# Shaping a nanobody against a Roseivirga DinB-like protein

The target is a DinB-like domain-containing protein from unclassified Roseivirga: MKKLNKIFLVLCLIAIGSLNTKAQGIKQSDLAGAWQNMTNMFLTTTKAMPAEHFTFQPTKEVASFGGLVGHTIGANYLFGPTVNAPKVDRPSFDDSNKKDVVAAMEASFKYINDAIANLSDSDLSQEVDWFGSKMPRLKAILSLTDHIEREYGKVITYARLKGVTPAGGRGW

The starting nanobody, numbered sequentially along its chain: QVQLVESGGGLVQAGGSLRLSCAASGSISNYNLLGWYRQAPGKQRELVAAIILGAELNYADSVKGRFTLSRDNAKNTVYLQMNSLKPEDTAVYYCNVQDGGAYWGQGTQVTVSS

Backbone model:
Amino acid sequence: MKKLNKIFLVLCLIAIGSLNTKAQGIKQSDLAGAWQNMTNMFLTTTKAMPAEHFTFQPTKEVASFGGLVGHTIGANYLFGPTVNAPKVDRPSFDDSNKKDVVAAMEASFKYINDAIANLSDSDLSQEVDWFGSKMPRLKAILSLTDHIEREYGKVITYARLKGVTPAGGRGW
Amino acid sequence: QVQLVESGGGLVQAGGSLRLSCAASGSISNYNLLGWYRQAPGKQRELVAAIILGAELNYADSVKGRFTLSRDNAKNTVYLQMNSLKPEDTAVYYCNVQDGGAYWGQGTQVTVSS
């Protein structure tokens, strides 16, 4: 076999190998797992908070515990369409009432979880409407996940101020 | 339910500036979207600028670099600074906050003459 034919064959194999290399990226199952883990911790800590503390405010300038959780619930419904969930307005509930808040939280977490579970990996790169602009669905999901992580950090603090151990024993 | 009142609209020459204000009857710190929409005659209402999820600033492409959204949580007020105004910016501007539902002001007219 001529040296030129060997060089051409090697270049074709490198090119074929490069074409077969999938981009290293986040899969739908990664997002579903991260969402389920965070929402389980959030729900566990919320359920551990005594009912009388759902009106607790660390200072008058911040939301009550129930109001903070209600804010998180509202975000899930506002951003549901970006994860291909049906458009649903935030349900009304009494954010001072533990049973109402926990039920609403479970419903909102299921609403997003079911939507993410129905996505394919290729759906993550699809462009979605983001309040008048376009972005990949993956980025929209990461924004929602980032938001719930920030709100959980506050939930940990509220719980500790009332002597409640958050999910996983976190101190901050 | 929050009530929203816009102010600062008016008539301005092309290239000029206006500052819109939106006073809320209650706390704005916990809304998941705070911002401004506009509706020109014969067109659908469109987003102009918003603070999304408490942190992300989002601007319509047509206003980027010219408009600046800000807020003052202590005053429960959202602002839209509009610079380098064009006749195409003529519209009724609406303040909006959302938490899974939506609350709207009655709107303020902005008219940009050539």
């Amino acid at each position: 076999m001529k040296k030129l034919n060997k060089i051409f064959l090697v270049l074709c194999l490198i090119a074929i190998g490069s074409l077969n290399t999938k981009a290293q990226g986040i899969k739908q199952s990664d997002l579903a797992g991260a969402w389920q883990n965070m929402t389980n911790m959030f729900l566990t800590t919320t359920k551990a908070m005594p009912a009388e503390h759902f009106t607790f405010q660390p200072t008058k300038e911040v939301a009550s515990f129930g109001g903070l959780v209600g804010h998180t619930i509202g975000a899930n419904y506002l951003f549901g369409p970006t994860v291909n969930a049906p458009k649903v307005d935030r349900p009304s509930f009494d954010d001072s009432n533990k049973k109402d808040v926990v039920a609403a939280m479970e419903a909102s977490f299921k609403y997003i979880n079911d939507a993410i579970a129905n996505l394919s990996d290729s759906d993550l790169s699809q462009e979605v409407d983001w309040f008048g602009s376009k972005m990949p669905r993956l980025k929209a999901i990461l924004s929602l996940t980032d938001h719930i992580e920030r709100e959980y950090g506050k939930v940990i603090t509220y719980a500790r101020l009332k002597g409640v151990t958050p999910a996983g024993g976190r101190g901050w | 339910q929050v009530q929203l009142v816009e102010s600062g609209g008016g008539l301005v020459q092309a290239g000029g500036s206006l500052r819109l204000s939106c006073a809320a009857s209650g706390s704005i710190s916990n809304y998941n979207l705070l911002g401004w929409y506009r509706q020109a005659p014969g067109k659908q209402r469109e987003l102009v600028a918003a603070i999304i999820l408490g942190a992300e600033l989002n601007y319509a492409d047509s206003v980027k670099g010219r408009f600046t959204l800000s807020r003052d949580n202590a005053k429960n007020t959202v602002y839209l600074q509009m610079n380098s105004l064009k006749p195409e910016d003529t519209a009724v501007y609406y303040c909006n906050v959302q938490d899974g539902g939506a609350y709207w002001g009655q709107g303020t007219q902005v008219t940009v003459s050539s």

Every structure and outcome here comes from prediction rather than measurement.

## CDR1 and CDR2 against the target helices

Problem: Would L33Y with L53N disrupt the nanobody's binding to the target?

Solution: Yes, predicted binding declines, and the starting sequence remains the working design. Binder L33 rests against target F131, while binder L53 fits against target F79, S143 and H147 and hydrogen-bonds to R150 through its backbone. The mutant cannot be placed reliably, so its contacts are unknown. More polar side chains may suit these aromatic surfaces poorly, but neither mutation can be singled out.

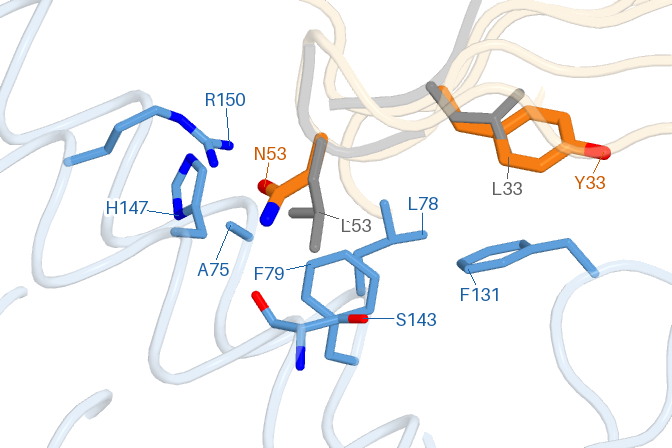
L33Y and L53N near target F79, F131 and H147, with old side chains gray, new ones orange and target residues blue. Dashes in these pictures mark polar contacts in a single prediction; the discussion ignores those that don't recur across predictions.

Problem: May I ask whether N32H is bad news for binding?

Solution: It is neither good nor bad in the prediction, so the working design stays. Binder N32 hydrogen-bonds to the backbone and side chain of target H71 and touches A75. Histidine keeps those bonds and spreads across target H71, G74, A75, L78 and H147, while binder G100 loses its backbone bond to target R90. The broader contact brings no clear net gain.

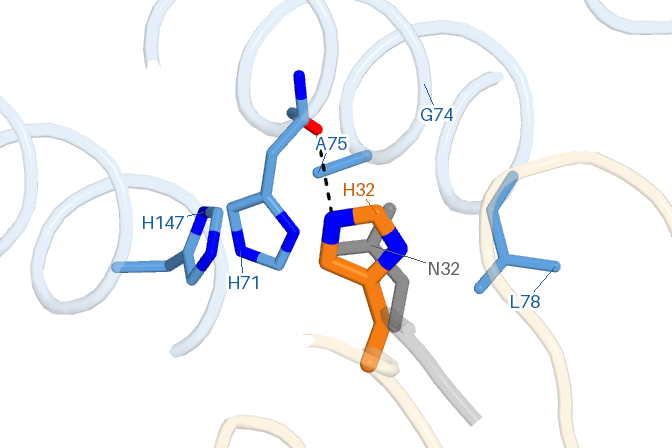
N32H beside target H71, G74, A75, L78 and H147.

Problem: Could you advise whether N32H with G54E weakens or strengthens the binder's grip?

Solution: The pair strengthens the predicted grip, and both mutations enter the working design. Binder G54 has no steady contact, whereas glutamate hydrogen-bonds to target H71 and H147, despite the nearby negative charge of E151. Binder H32 bonds to the backbone of target H71 and A75. In the framework, Y37 gains packing and a hydrogen bond with target F131 as binder L47 shifts to target G132, though bonds to the backbone of target W130 and R90 disappear. Since N32H alone changes little, G54E probably supplies the gain, at least alongside H32, its carboxylate being a good partner for histidines.

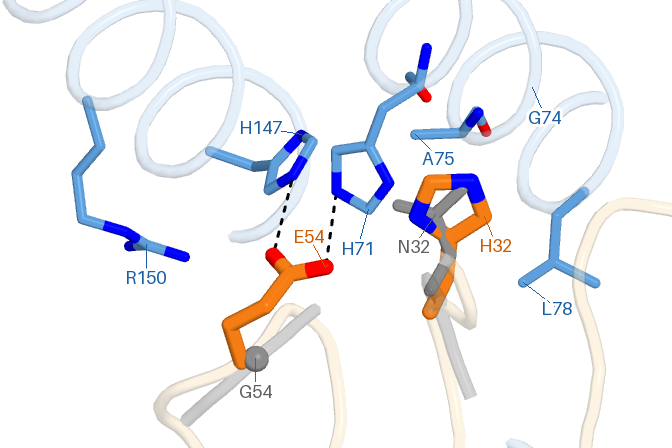
N32H and G54E among target H71, A75, L78, H147 and R150.

## The aromatic patch and the rim

Problem: Would dropping the design with I52M and G100N mean missing a better binder?

Solution: Yes, it is predicted to bind better, and both mutations are carried forward. Binder M52 covers the same target rings as isoleucine: F79, W130 and F131. Binder N100 lies against target R90, which glycine only grazes. Target W130 trades binder E56 for N58 as a hydrogen-bond partner, and binder H32 loses its bond to the backbone of target H71. Methionine's flexibility or the added CDR3 contact could be responsible.

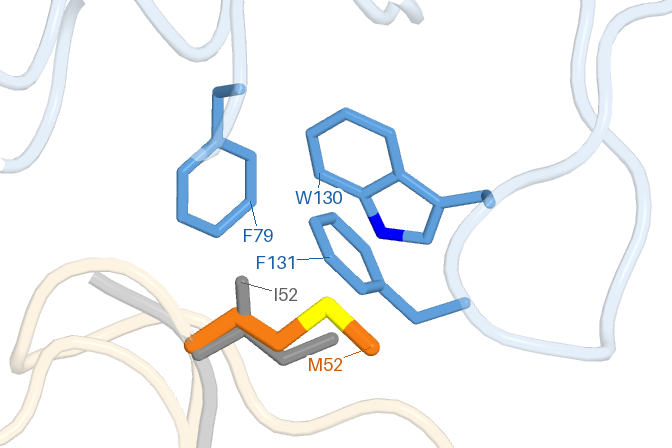
I52M beside target F79, W130 and F131.

Problem: Would Y31R disrupt binding to the target?

Solution: Yes, computed binding weakens, and the working design keeps Y31. Tyrosine and arginine both merely brush target H71, and the only new contact is between binder L53 and target W130. The contacts do not explain this loss.

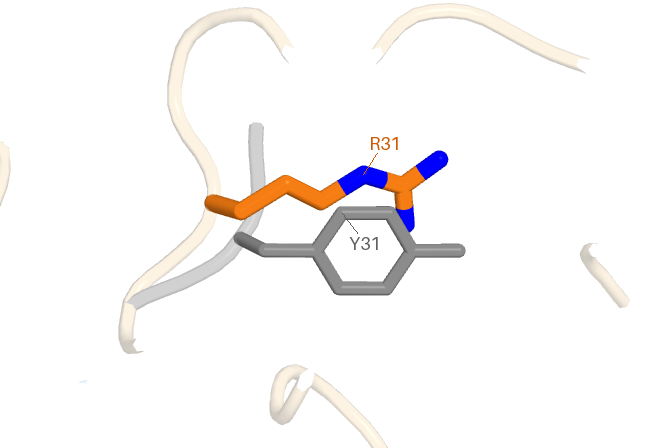
Y31R, with no target residue close enough to be drawn.

Problem: If you don't mind my asking, is D99S bad news for binding?

Solution: No, predicted binding is about the same, and D99 stays. Although binder D99 forms a salt bridge with target R90 in the starting complex, in the working design it only skims target L78, as does serine. That may be why removing the charge matters little. Binder N58 also loses its bond to target W130, without evident cost.

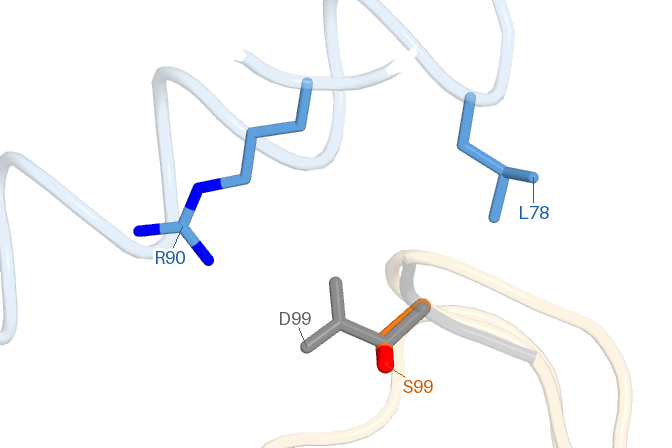
D99S near target L78 and R90.

## The helical face around target A75 and H147

Problem: Could you tell me whether L53V weakens or strengthens the grip?

Solution: It greatly weakens the modelled grip and is not kept. Valine preserves the backbone bond to target R150 and the contacts with F79 and H147, but no longer reaches S143. Shorter and branched closer to the backbone, it probably fills this space less well than leucine. New hydrogen bonds between binder H32 and target H71 do not compensate.

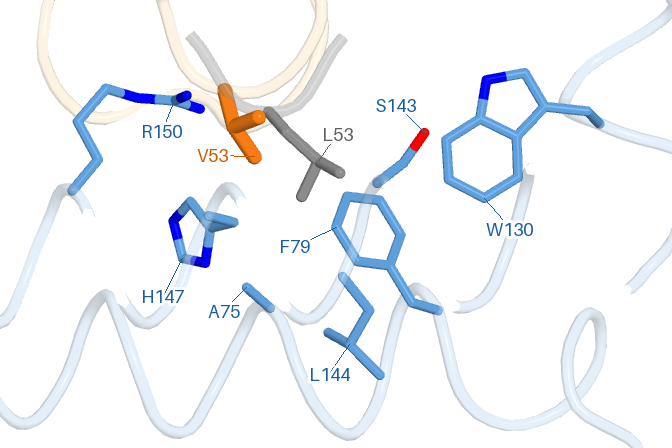
L53V among target F79, S143, H147 and R150.

Problem: If I leave H32L off the panel, do I miss a better binder?

Solution: No, predicted binding declines, so H32 stays. Leucine covers the same target residues, H71, G74, A75 and L78, but cannot make histidine's hydrogen bond to the A75 backbone. Since asparagine and histidine both bond to this helix and fare alike, the position seems to need a polar group as well as packing.

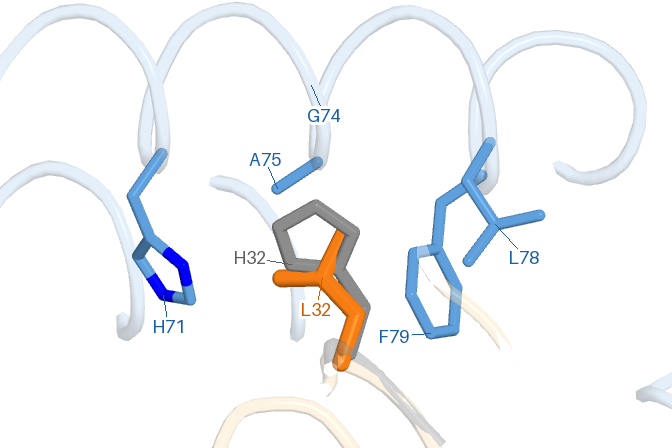
H32L against target H71, G74, A75 and L78.

Problem: Would L53Q together with Q98K disrupt binding?

Solution: Yes, severely in the prediction, and neither is adopted. Binder Q53 still touches target F79 and H147 and adds hydrogen bonds to H147 and the S143 backbone, but leucine's packing against S143 is gone. Binder M52 also leaves target F79, while binder K98 touches target F131 just as Q98 does. The new bonds may not repay the cost of taking an amide out of water, though Q98K could share the blame.

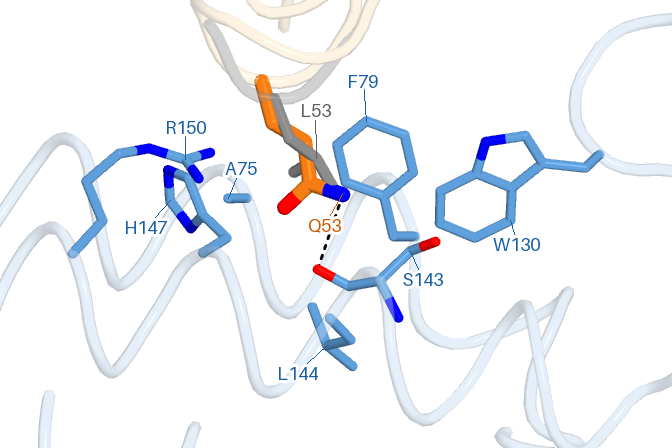
L53Q among target F79, S143, H147 and R150.

Problem: May I ask whether N30S with E54H is bad news for the binder?

Solution: Yes, expected binding falls sharply, and the working design is unchanged. Binder position 30 bonds to target H71 through its backbone, which serine does too. Binder H54 retains packing and a hydrogen bond with target H71, but loses the salt bridge that E54 makes with target K154 in the working design. The missing negative charge is a plausible cause, although neither mutation is tested alone.

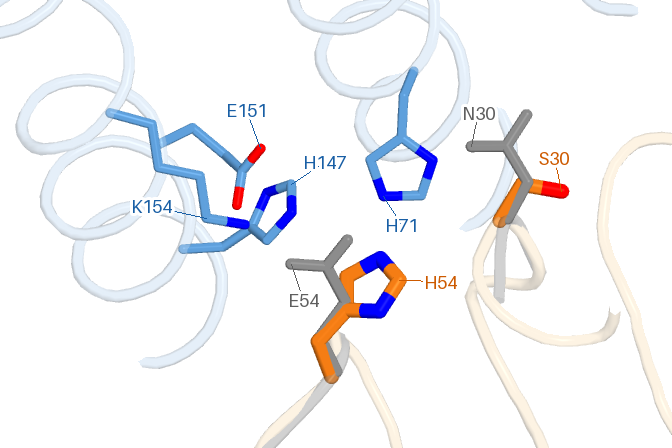
N30S and E54H near target H71, H147, E151 and K154.

Problem: Could you kindly say whether L53R weakens or strengthens the hold on the target?

Solution: It weakens the predicted hold greatly, so L53 stays. No dependable arrangement of the complex emerges, leaving arginine's contacts unknown. A long, positive side chain probably fits poorly where leucine sits among target F79, S143 and H147, close to the positive R150.

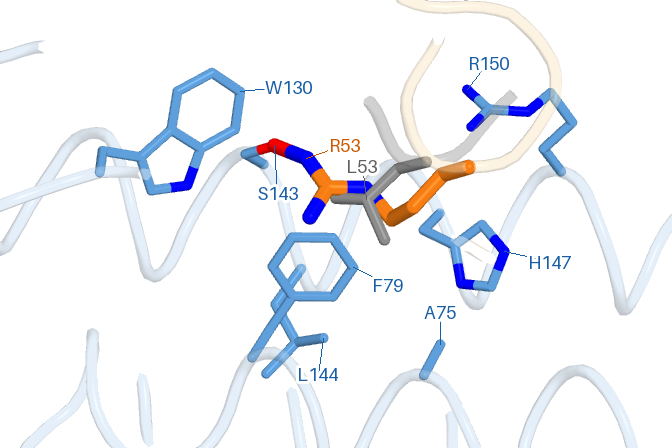
L53R with target F79, S143, H147 and R150.

## Target L78, F79 and F131 and the neighboring histidines

Problem: Would dropping L33I from the panel mean missing a better binder?

Solution: Yes, it binds better in the prediction and joins the working design. Binder L33 touches only target F131, whereas isoleucine also reaches L78 and F79. The two side chains are the same size, so the gain likely comes from a branching pattern that spans the target's helix and loop. Meanwhile binder M52 gives up target F79, and binder N58 moves its hydrogen bond from target W130 to S133.

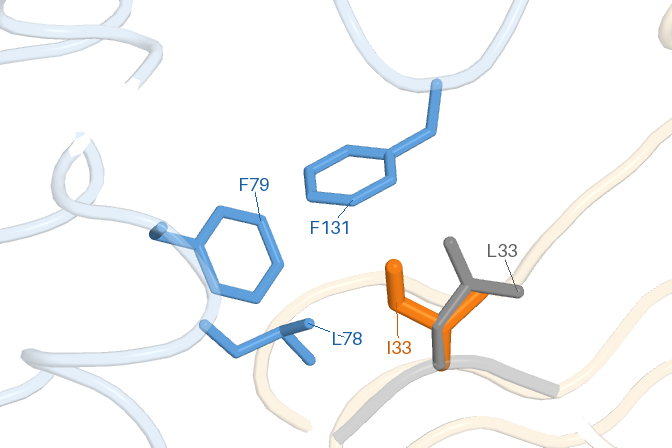
L33I beside target L78, F79 and F131.

Problem: Would I33F disrupt binding to the target?

Solution: Yes, modelled binding is weaker, and I33 is retained. Phenylalanine keeps target F131 but loses L78 and F79, and binder N58 loses its bond to target S133. The rigid ring apparently cannot settle where isoleucine does, so greater hydrophobic bulk is no substitute for shape.

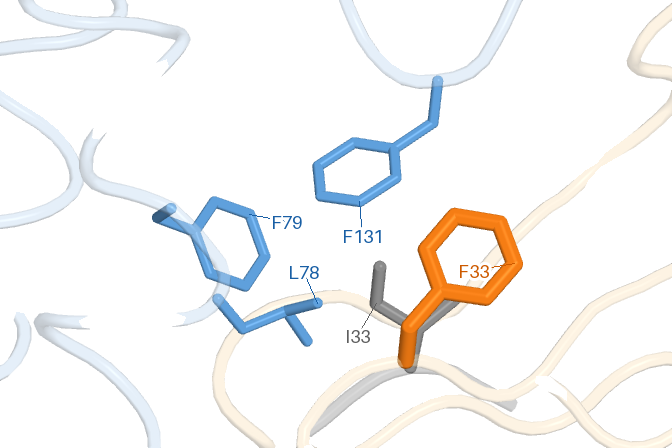
I33F beside target L78, F79 and F131.

Problem: I would like to ask whether Y31E with E54T is bad news for binding.

Solution: Yes, predicted binding is far worse, and neither is kept. Binder Y31 only grazes target H71, while binder E54 hydrogen-bonds to target H71 and H147. The mutant's placement is too uncertain to give contacts. Short, neutral threonine may be unable to replace glutamate, but the Y31R result suggests that losing the tyrosine could also matter.

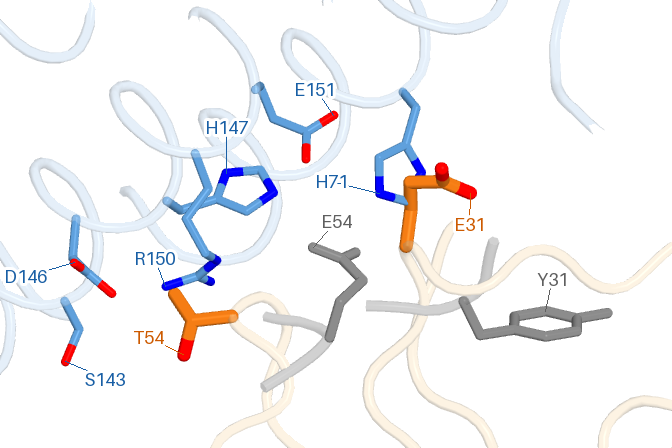
Y31E and E54T laid onto the working design's pose, near target H71, H147, R150 and E151.

Problem: Could you advise whether H32F with I33L weakens or strengthens the grip?

Solution: The pair greatly weakens the computed grip, and the working design stands. Binder F32 adds contact with target F79 but loses the hydrogen bond to the A75 backbone. Binder L33 keeps target F131 while giving up L78 and F79. Both probably contribute, since one removes the same bond as H32L and the other reverses an earlier gain.

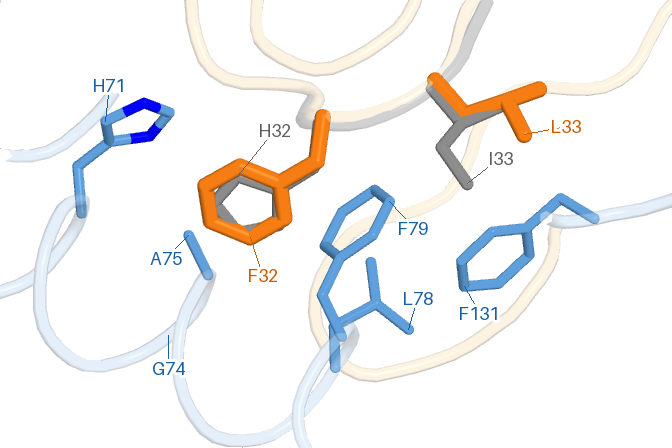
H32F and I33L near target H71, A75, L78, F79 and F131.

## The whole interface

The best design, predicted to bind far better than the start, carries N32H, L33I, I52M, G54E and G100N: QVQLVESGGGLVQAGGSLRLSCAASGSISNYHILGWYRQAPGKQRELVAAIMLEAELNYADSVKGRFTLSRDNAKNTVYLQMNSLKPEDTAVYYCNVQDNGAYWGQGTQVTVSS

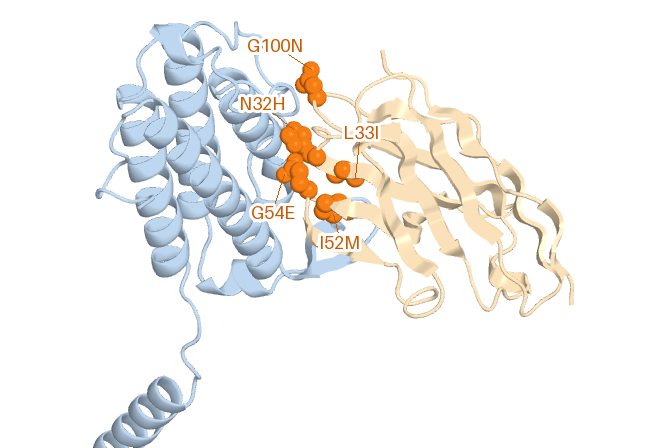
The final complex, with the target pale blue, the binder pale orange and side chains that differ from the start as orange spheres.

In this confidently modelled interface, binder positions 32, 33, 53 and 54 matter most clearly. The predictions favor leucine at 53, fitted against target F79, S143 and H147, and isoleucine at 33, spanning target L78, F79 and F131. At 32 they favor a side chain that both packs and hydrogen-bonds along the target helix from H71 to L78. At 54 they favor glutamate, which reaches target H71 and H147.

Around this core, binder Y37, L47, M52 and N58 hold the target's F131 to S133 stretch, binder E56 bonds to target S143, and binder N100 meets target R90. M52 and N100 are favored as a pair, and position 99 tolerates serine.

The predictions argue against a shorter or positively charged side chain at 53, a purely hydrophobic one at 32, an aromatic ring at 33 and arginine at 31. Amides at 53 and replacements for E54 also look unfavorable, though that evidence comes only from paired mutations.